Side-chain variation in a minibinder against a Nudix hydrolase domain

The target was a Nudix hydrolase domain-containing protein, from a family known for cleaving nucleoside diphosphate derivatives.

Target sequence: MTRGNVWLAVAGLVENDRGEWLVVKKKYGGLKGTWSLPAGFVNMGETIDQAVQREVLEETGIKAEVLYIMGVRTGVIKNQISDNMIIFSMRPVEENHRIQVQEDELEEVAWMEPSELALRNDISKMLPKIVDNKREFGLMRQPTMDPGKQFQYTHYQLFL

The binder was a helical miniprotein of 63 residues.

Starting sequence: GAEDRILELVKRYLKAGQTKEAMDSLVDFFANHDPSAQLIIKLKEAYLEYAPGKVNFILNLTQ

Co-folded model of the target and the binder:
């Protein structure tokens, strides 16, 4: 059983060696026709960093690795739904990997410079805030460890 | 009411593996209504039960 009124989602800010950001254009919803970050719910059985790597790969075909947690968006939809999103800074594992668009949900996927994104009228309102506030550090992935066998973690990851 | 009918229609589509039909019905409903939080919650639960690989549709529909 899940709590439908408490959400956990992730978004990935993938930056390539040219300083371009991987952005997606949604086919539907409140962000229809606008550029935003690859994003999705965390699935049962995975950590948040596993989720964002999966979502970026599924939506864009780009294999990317997590660098750090850069922020959290938290809000309440219609006074009832706690909507939480962990935002990761990421980089491509391979710089020449071809984009493969998940056409069920997305109209387009592109690499765009942050300065171009900041000037557009068709972007999510979160993106200009990220452009203005992005740092080259955040909560860093720590080496894996087992906090104790009594807790029975199959996956465990600290970000500090 | 209308929310009960769309929820039952979507559940029927999802149980039958008709995820495109469920999606099209919800896009239309959200375009013509202001869905309650309770409908959104129940829709996410329905997707998790019958079509968990498509649950991001609910996130995208509400973003």

The site on the target comprised strand residues, including Trp7, Ala9, Gly40, Phe41 and Ile81, and loops bearing Tyr28, Lys78, Asp104 and Glu105. The binder met it mainly through helices 3 and 4 and their adjoining loops. All structures and outcomes described here were predicted by computation, and none was measured. Each mutant was made from, and compared with, the best design up to that point, called the baseline.

1. Val55Ile was predicted to be severely damaging. In the baseline, this valine in helix 4 rested against the target's Phe41, but the mutant could not be placed reliably on the target. Isoleucine is only one carbon larger, which suggested that the position had little room to spare.

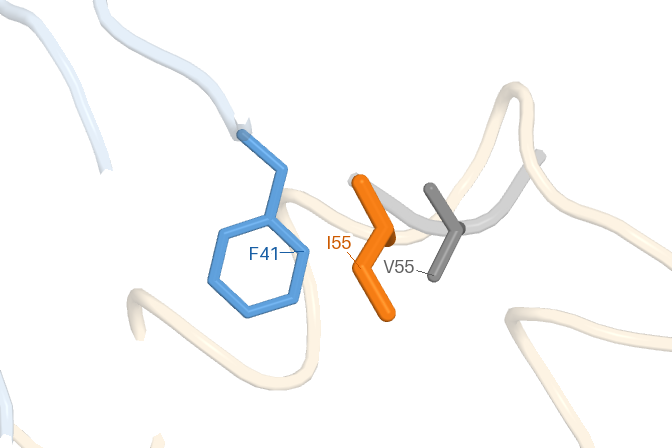
Val55Ile beside target Phe41, with the old side chain in gray, the new one in orange and the target's residues in blue. Each close-up shows one of several predicted models, with close polar atoms joined by dashes; the text counts only contacts that most of the models share.

2. Pro35Lys and Gln63Trp together lowered predicted affinity sharply. Both lay in binder loops: Pro35 had made a backbone hydrogen bond to target Lys78, while Gln63 had touched target Leu31 and bonded to Gly30, backbone to backbone. Loss of proline's rigidity or the bulk of tryptophan might have been responsible, but the pair gave no dependable complex to examine.

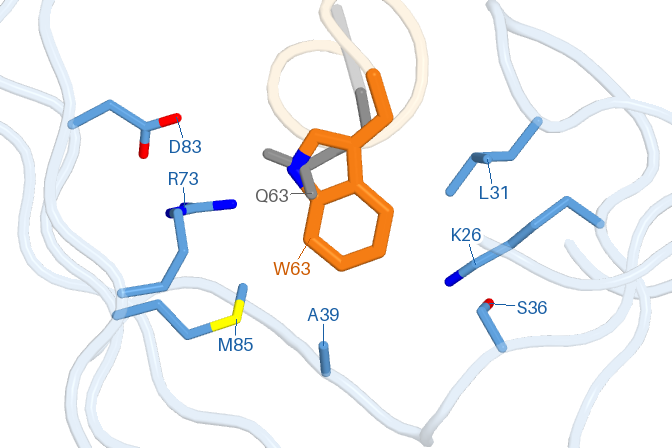
Gln63Trp among target residues including Leu31, Arg73 and Asp83.

3. Asn56Arg was predicted to be tolerated, without benefit. The asparagine in helix 4 had hydrogen-bonded to target Glu55 and the backbone of Phe41. Arginine instead formed salt bridges with target Glu55, Glu58, Glu59 and Glu105. Repulsion from the target's nearby Arg54 and loss of the backbone bond may have offset these attractions, and the baseline kept asparagine.

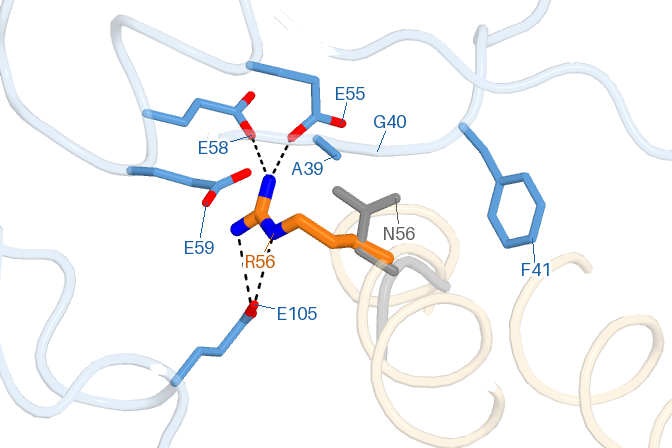
Asn56Arg with target Phe41, Glu55, Glu58, Glu59 and Glu105.

4. The Leu48Phe mutant was predicted to bind far worse. Leucine, in helix 3, had lain against target Thr2. A larger, rigid ring may have fitted poorly there, although the mutant's binding arrangement was too uncertain to confirm this.

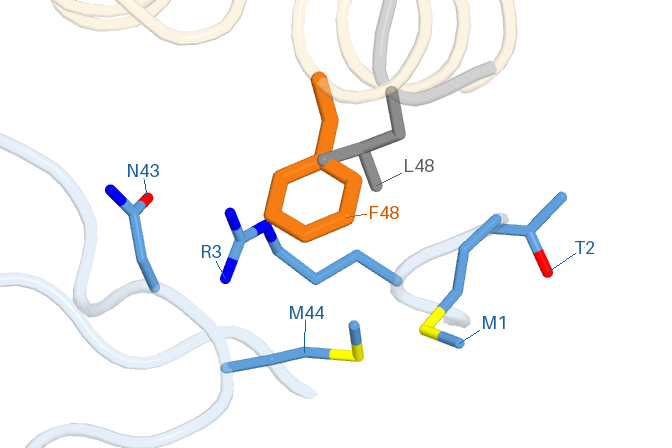
Leu48Phe with target Met1, Thr2, Arg3, Asn43 and Met44.

5. Combining Ile41Leu with Val55Leu caused a large decrease in predicted affinity, and no credible complex emerged. The binder's Ile41, in helix 3, had contacted target Gly4, Asn5 and Ile81, and Val55 had contacted target Phe41. The two effects could not be separated, but the result agreed with mutant 1 in suggesting that position 55 resisted enlargement.

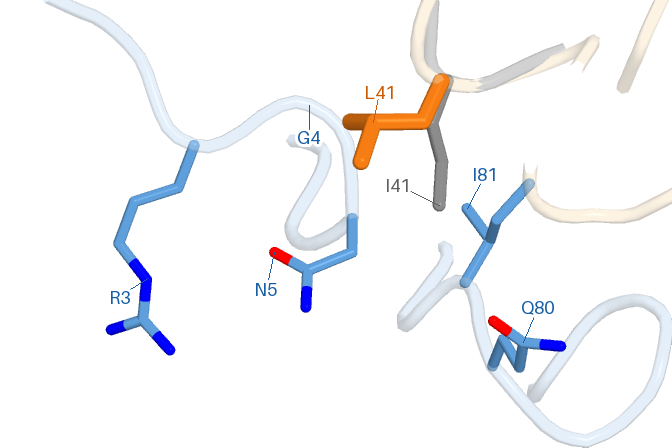
Ile41Leu, laid onto the earlier design's pose, near target Gly4, Asn5 and Ile81.

6. Ile41Ser left predicted affinity essentially unchanged. The small hydroxyl side chain exchanged isoleucine's packing for a hydrogen bond to target Asn5. Elsewhere, binder Ala37 reached target Ile81, and binder Gln63 gained hydrogen bonds to target Arg73 and Asp83. Gains and losses apparently balanced, and the mutation was not retained.

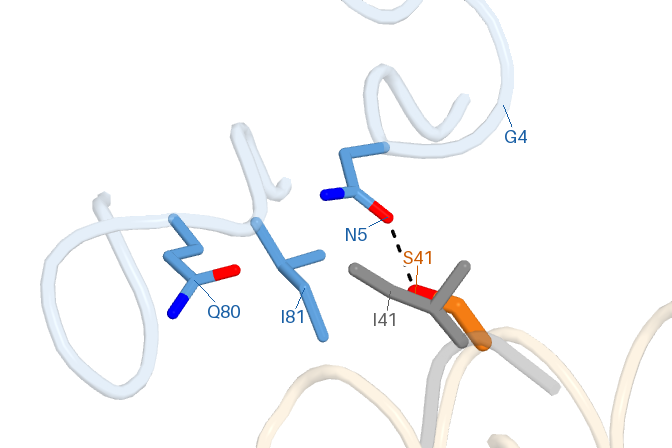
Ile41Ser with target Gly4, Asn5, Gln80 and Ile81.

7. Leu61Tyr was predicted to be highly damaging. This leucine in helix 4 had only grazed target Gly29 and Gly30, and the mutant had no well-defined placement. Such faint contacts did not explain so large a loss.

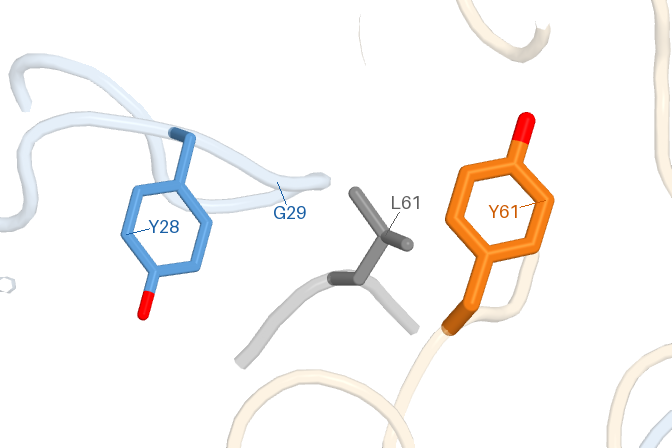
Leu61Tyr, laid onto the earlier design's pose, near target Tyr28 and Gly29.

8. With Phe57Tyr, the design was predicted to bind about as well as before. The aromatic ring in helix 4 stayed against target Tyr28 and now also met Glu105. The added hydroxyl seemed to offer no net advantage, so the starting design remained the baseline.

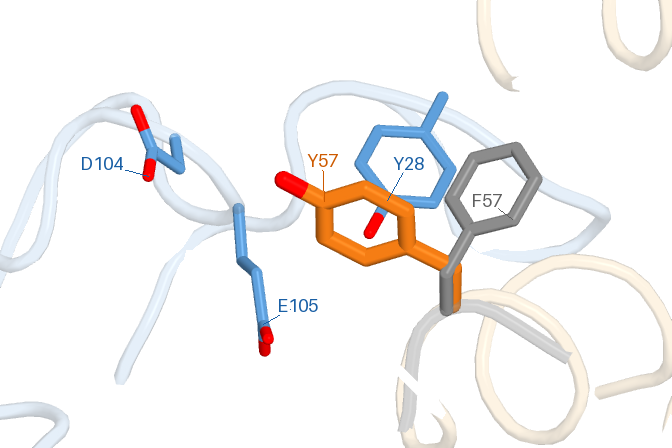
Phe57Tyr with target Tyr28, Asp104 and Glu105.

9. Met23Arg and Ile41Leu together increased predicted affinity, and both entered the baseline. Methionine, in helix 2, had scarcely reached target Asp104, whereas arginine hydrogen-bonded to that residue's backbone and lay against target Tyr28. Leucine at position 41 kept target Asn5 and Ile81 as neighbors and traded Gly4 for Trp7. A long hydrogen-bond donor at an acidic loop and added hydrophobic contact with tryptophan were both plausible causes, but neither was isolated. The extra contacts of binder Ala37 and Gln63 also returned, although these had brought no net gain in mutant 6.

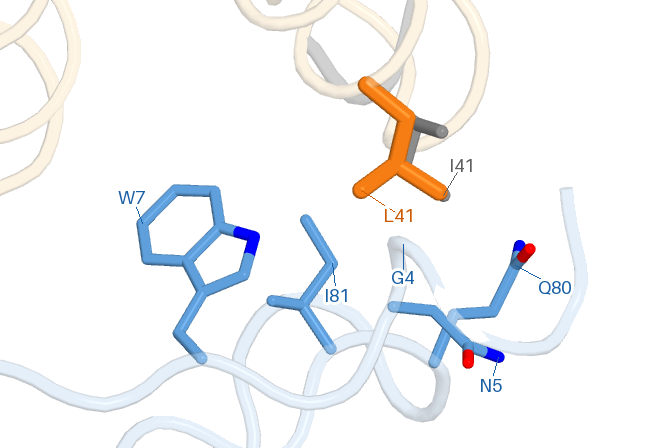
Ile41Leu with target Gly4, Asn5, Trp7, Gln80 and Ile81.

10. The mutant carrying Ser36Arg and Lys44Ser was predicted to bind much worse. Loop position 36 made only marginal contact with target Lys78 before and after. In helix 3, lysine had stretched across target Trp7 and Phe41, whereas serine merely brushed Arg3. Binder Leu41 also lost target Trp7, and binder Ala37 lost Ile81, while binder Glu45 gained contacts near the target's amino terminus. Removal of lysine's long hydrocarbon stem from the aromatic rings was the likelier cause, though it was not tested alone.

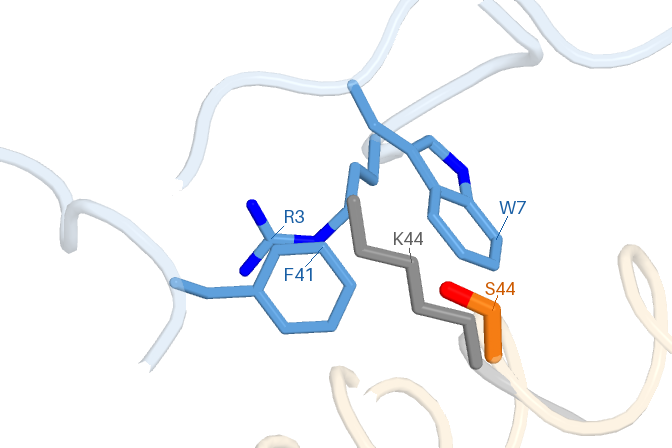
Lys44Ser with target Arg3, Trp7 and Phe41.

11. Pro35Lys alone reduced predicted affinity steeply and left the complex poorly defined. This mutation could therefore have accounted for mutant 2, leaving the effect of Gln63Trp unknown. Proline may have held the binder's loop in shape for its backbone bond to target Lys78, and a lysine would also have brought like charge toward that residue.

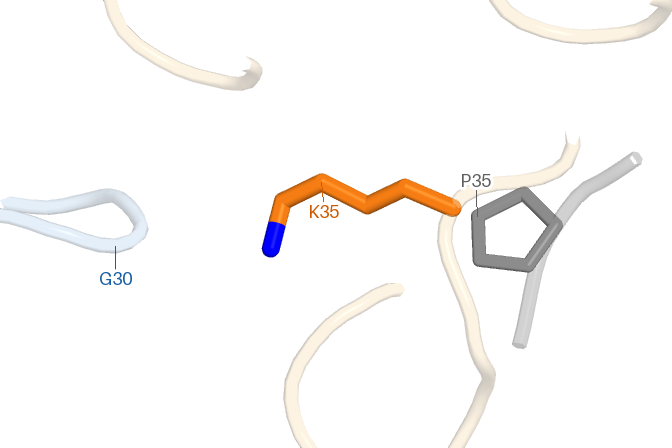
Pro35Lys with target Gly30.

12. Leu59Phe was predicted to be advantageous and was carried forward. Leucine, in helix 4, had contacted target Trp7, Ala9, Gly40 and Phe41. Phenylalanine gave up Trp7 but kept the others and extended to Ala39 and Met85, probably filling the space above the small strand residues more completely. Elsewhere, binder Leu61 replaced Arg23 against target Tyr28, and binder Gln63 left target Leu31.

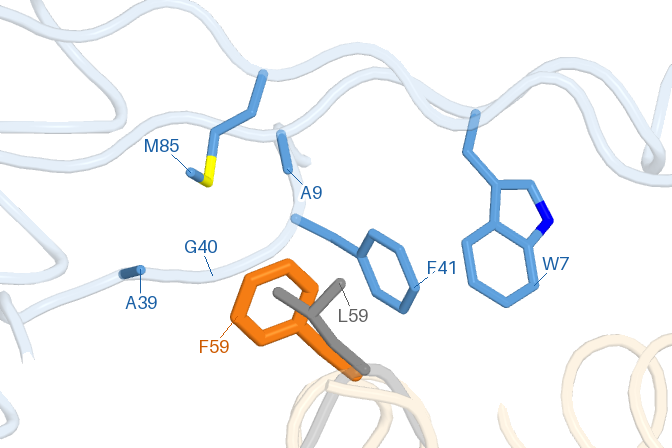
Leu59Phe with target Trp7, Ala9, Ala39, Gly40, Phe41 and Met85.

13. The Phe57Val mutant was predicted to bind better and became the baseline. The ring had rested on target Tyr28, while valine made only slight contact with Tyr28 and Glu105. However, binder Arg23 regained target Tyr28 and formed a salt bridge with Glu105, and binder Ile58 met target Phe41. The benefit therefore appeared indirect, with the smaller side chain perhaps making room for arginine.

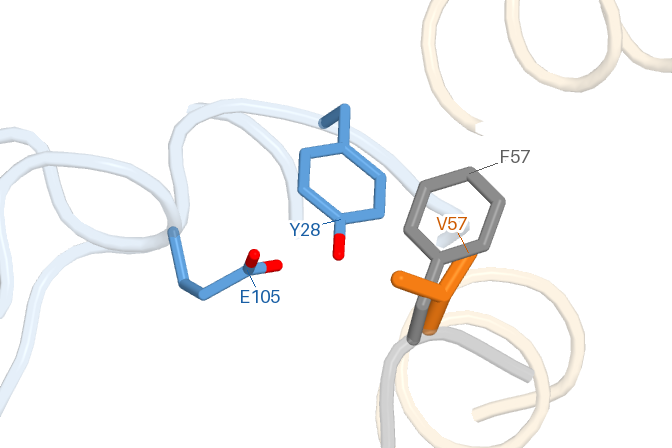
Phe57Val with target Tyr28 and Glu105.

14. Lys44Arg was predicted to be tolerated, with no appreciable change, and the baseline kept lysine. Arginine covered target Trp7 and Phe41 just as lysine had. Taken with mutant 10, this suggested that either long, positively charged side chain suited the aromatic surface.

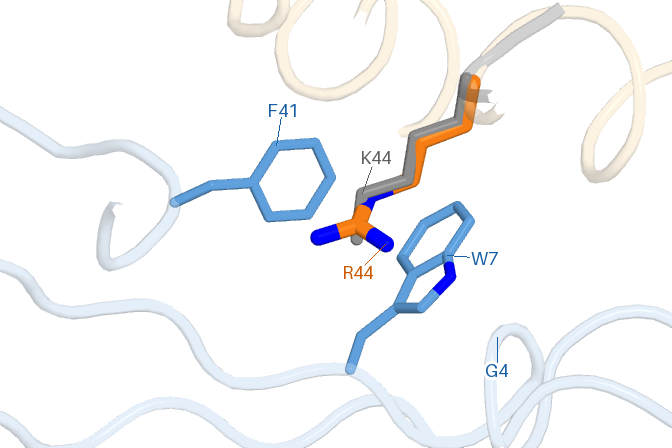
Lys44Arg with target Gly4, Trp7 and Phe41.

15. After Phe59Val, predicted affinity decreased greatly. Valine retained target Phe41 but lost Ala9, Ala39, Gly40 and Met85. Despite some new packing nearby, binder Thr62 left target Trp7, and binder Gln63 lost its bonds to target Arg73 and Asp83. The order at position 59, phenylalanine above both leucine and valine, was consistent with a hydrophobic hollow that rewarded filling.

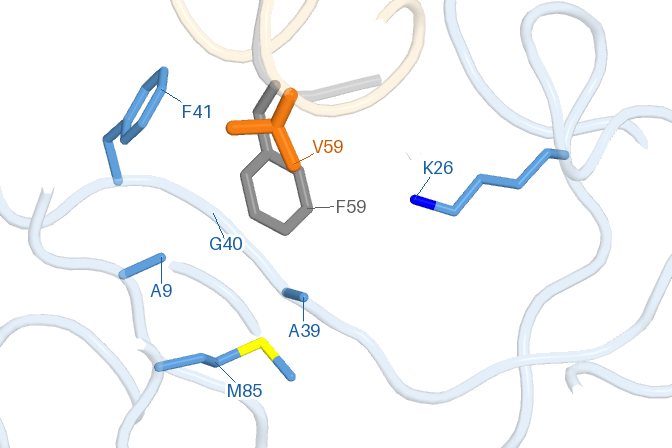
Phe59Val with target Ala9, Ala39, Gly40, Phe41 and Met85.

16. Ile58Lys was predicted to be strongly damaging and was not kept. Isoleucine, in helix 4, had sat against target Phe41, and the mutant yielded no trustworthy bound structure. The cost of placing a charge in a nonpolar contact offered a reasonable explanation.

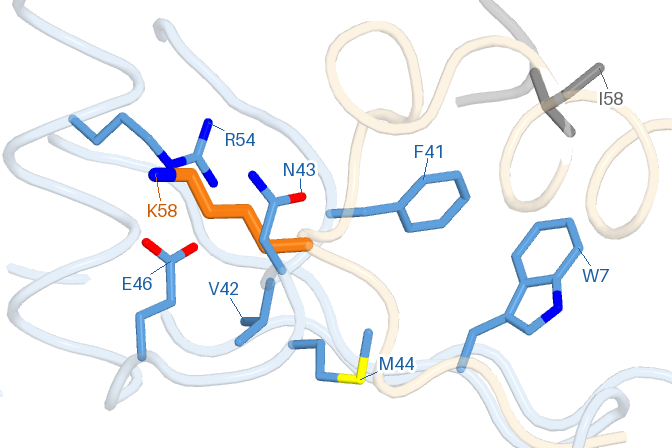
Ile58Lys among target residues including Trp7, Phe41, Glu46 and Arg54.

The best design was mutant 13, which carried Met23Arg, Ile41Leu, Phe57Val and Leu59Phe. It was predicted to bind far better than the starting design, and its interface was modelled with confidence.

Final sequence: GAEDRILELVKRYLKAGQTKEARDSLVDFFANHDPSAQLILKLKEAYLEYAPGKVNVIFNLTQ

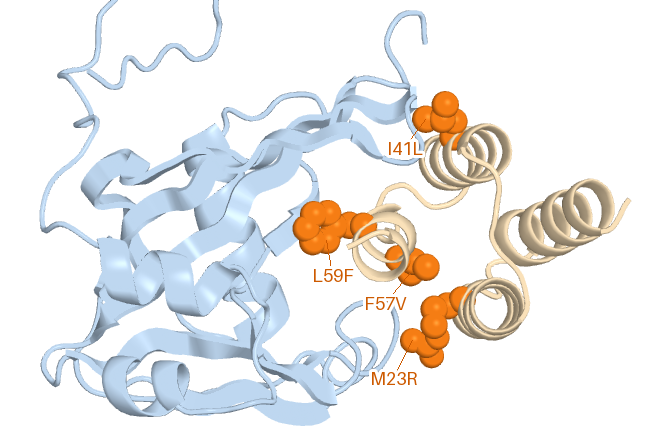
The whole final complex, with the target in pale blue, the binder in pale orange and the side chains that differ from the start as orange spheres.

Overall, the predictions favored a binder that covered the target's nonpolar strand surface closely. This meant phenylalanine at binder position 59, reaching target Ala9, Ala39 and Met85; valine at 55 and isoleucine at 58 against target Phe41; and lysine or arginine at 44 across target Trp7 and Phe41. Position 41 was more permissive, accepting isoleucine, leucine or serine.

Around this core, the predictions favored arginine at binder position 23, facing target Tyr28, Asp104 and Glu105, together with a compact valine at 57. Binder Asn56, Asn60 and Gln63 supplied hydrogen bonds, and Asp34 and Pro35 held target Lys78, while extra salt bridges from position 56 brought no gain. The changes to avoid, on these predictions, were larger side chains at 48, 55 and 61, a small one at 59, lysine at 35 or 58, and probably a short side chain at 44.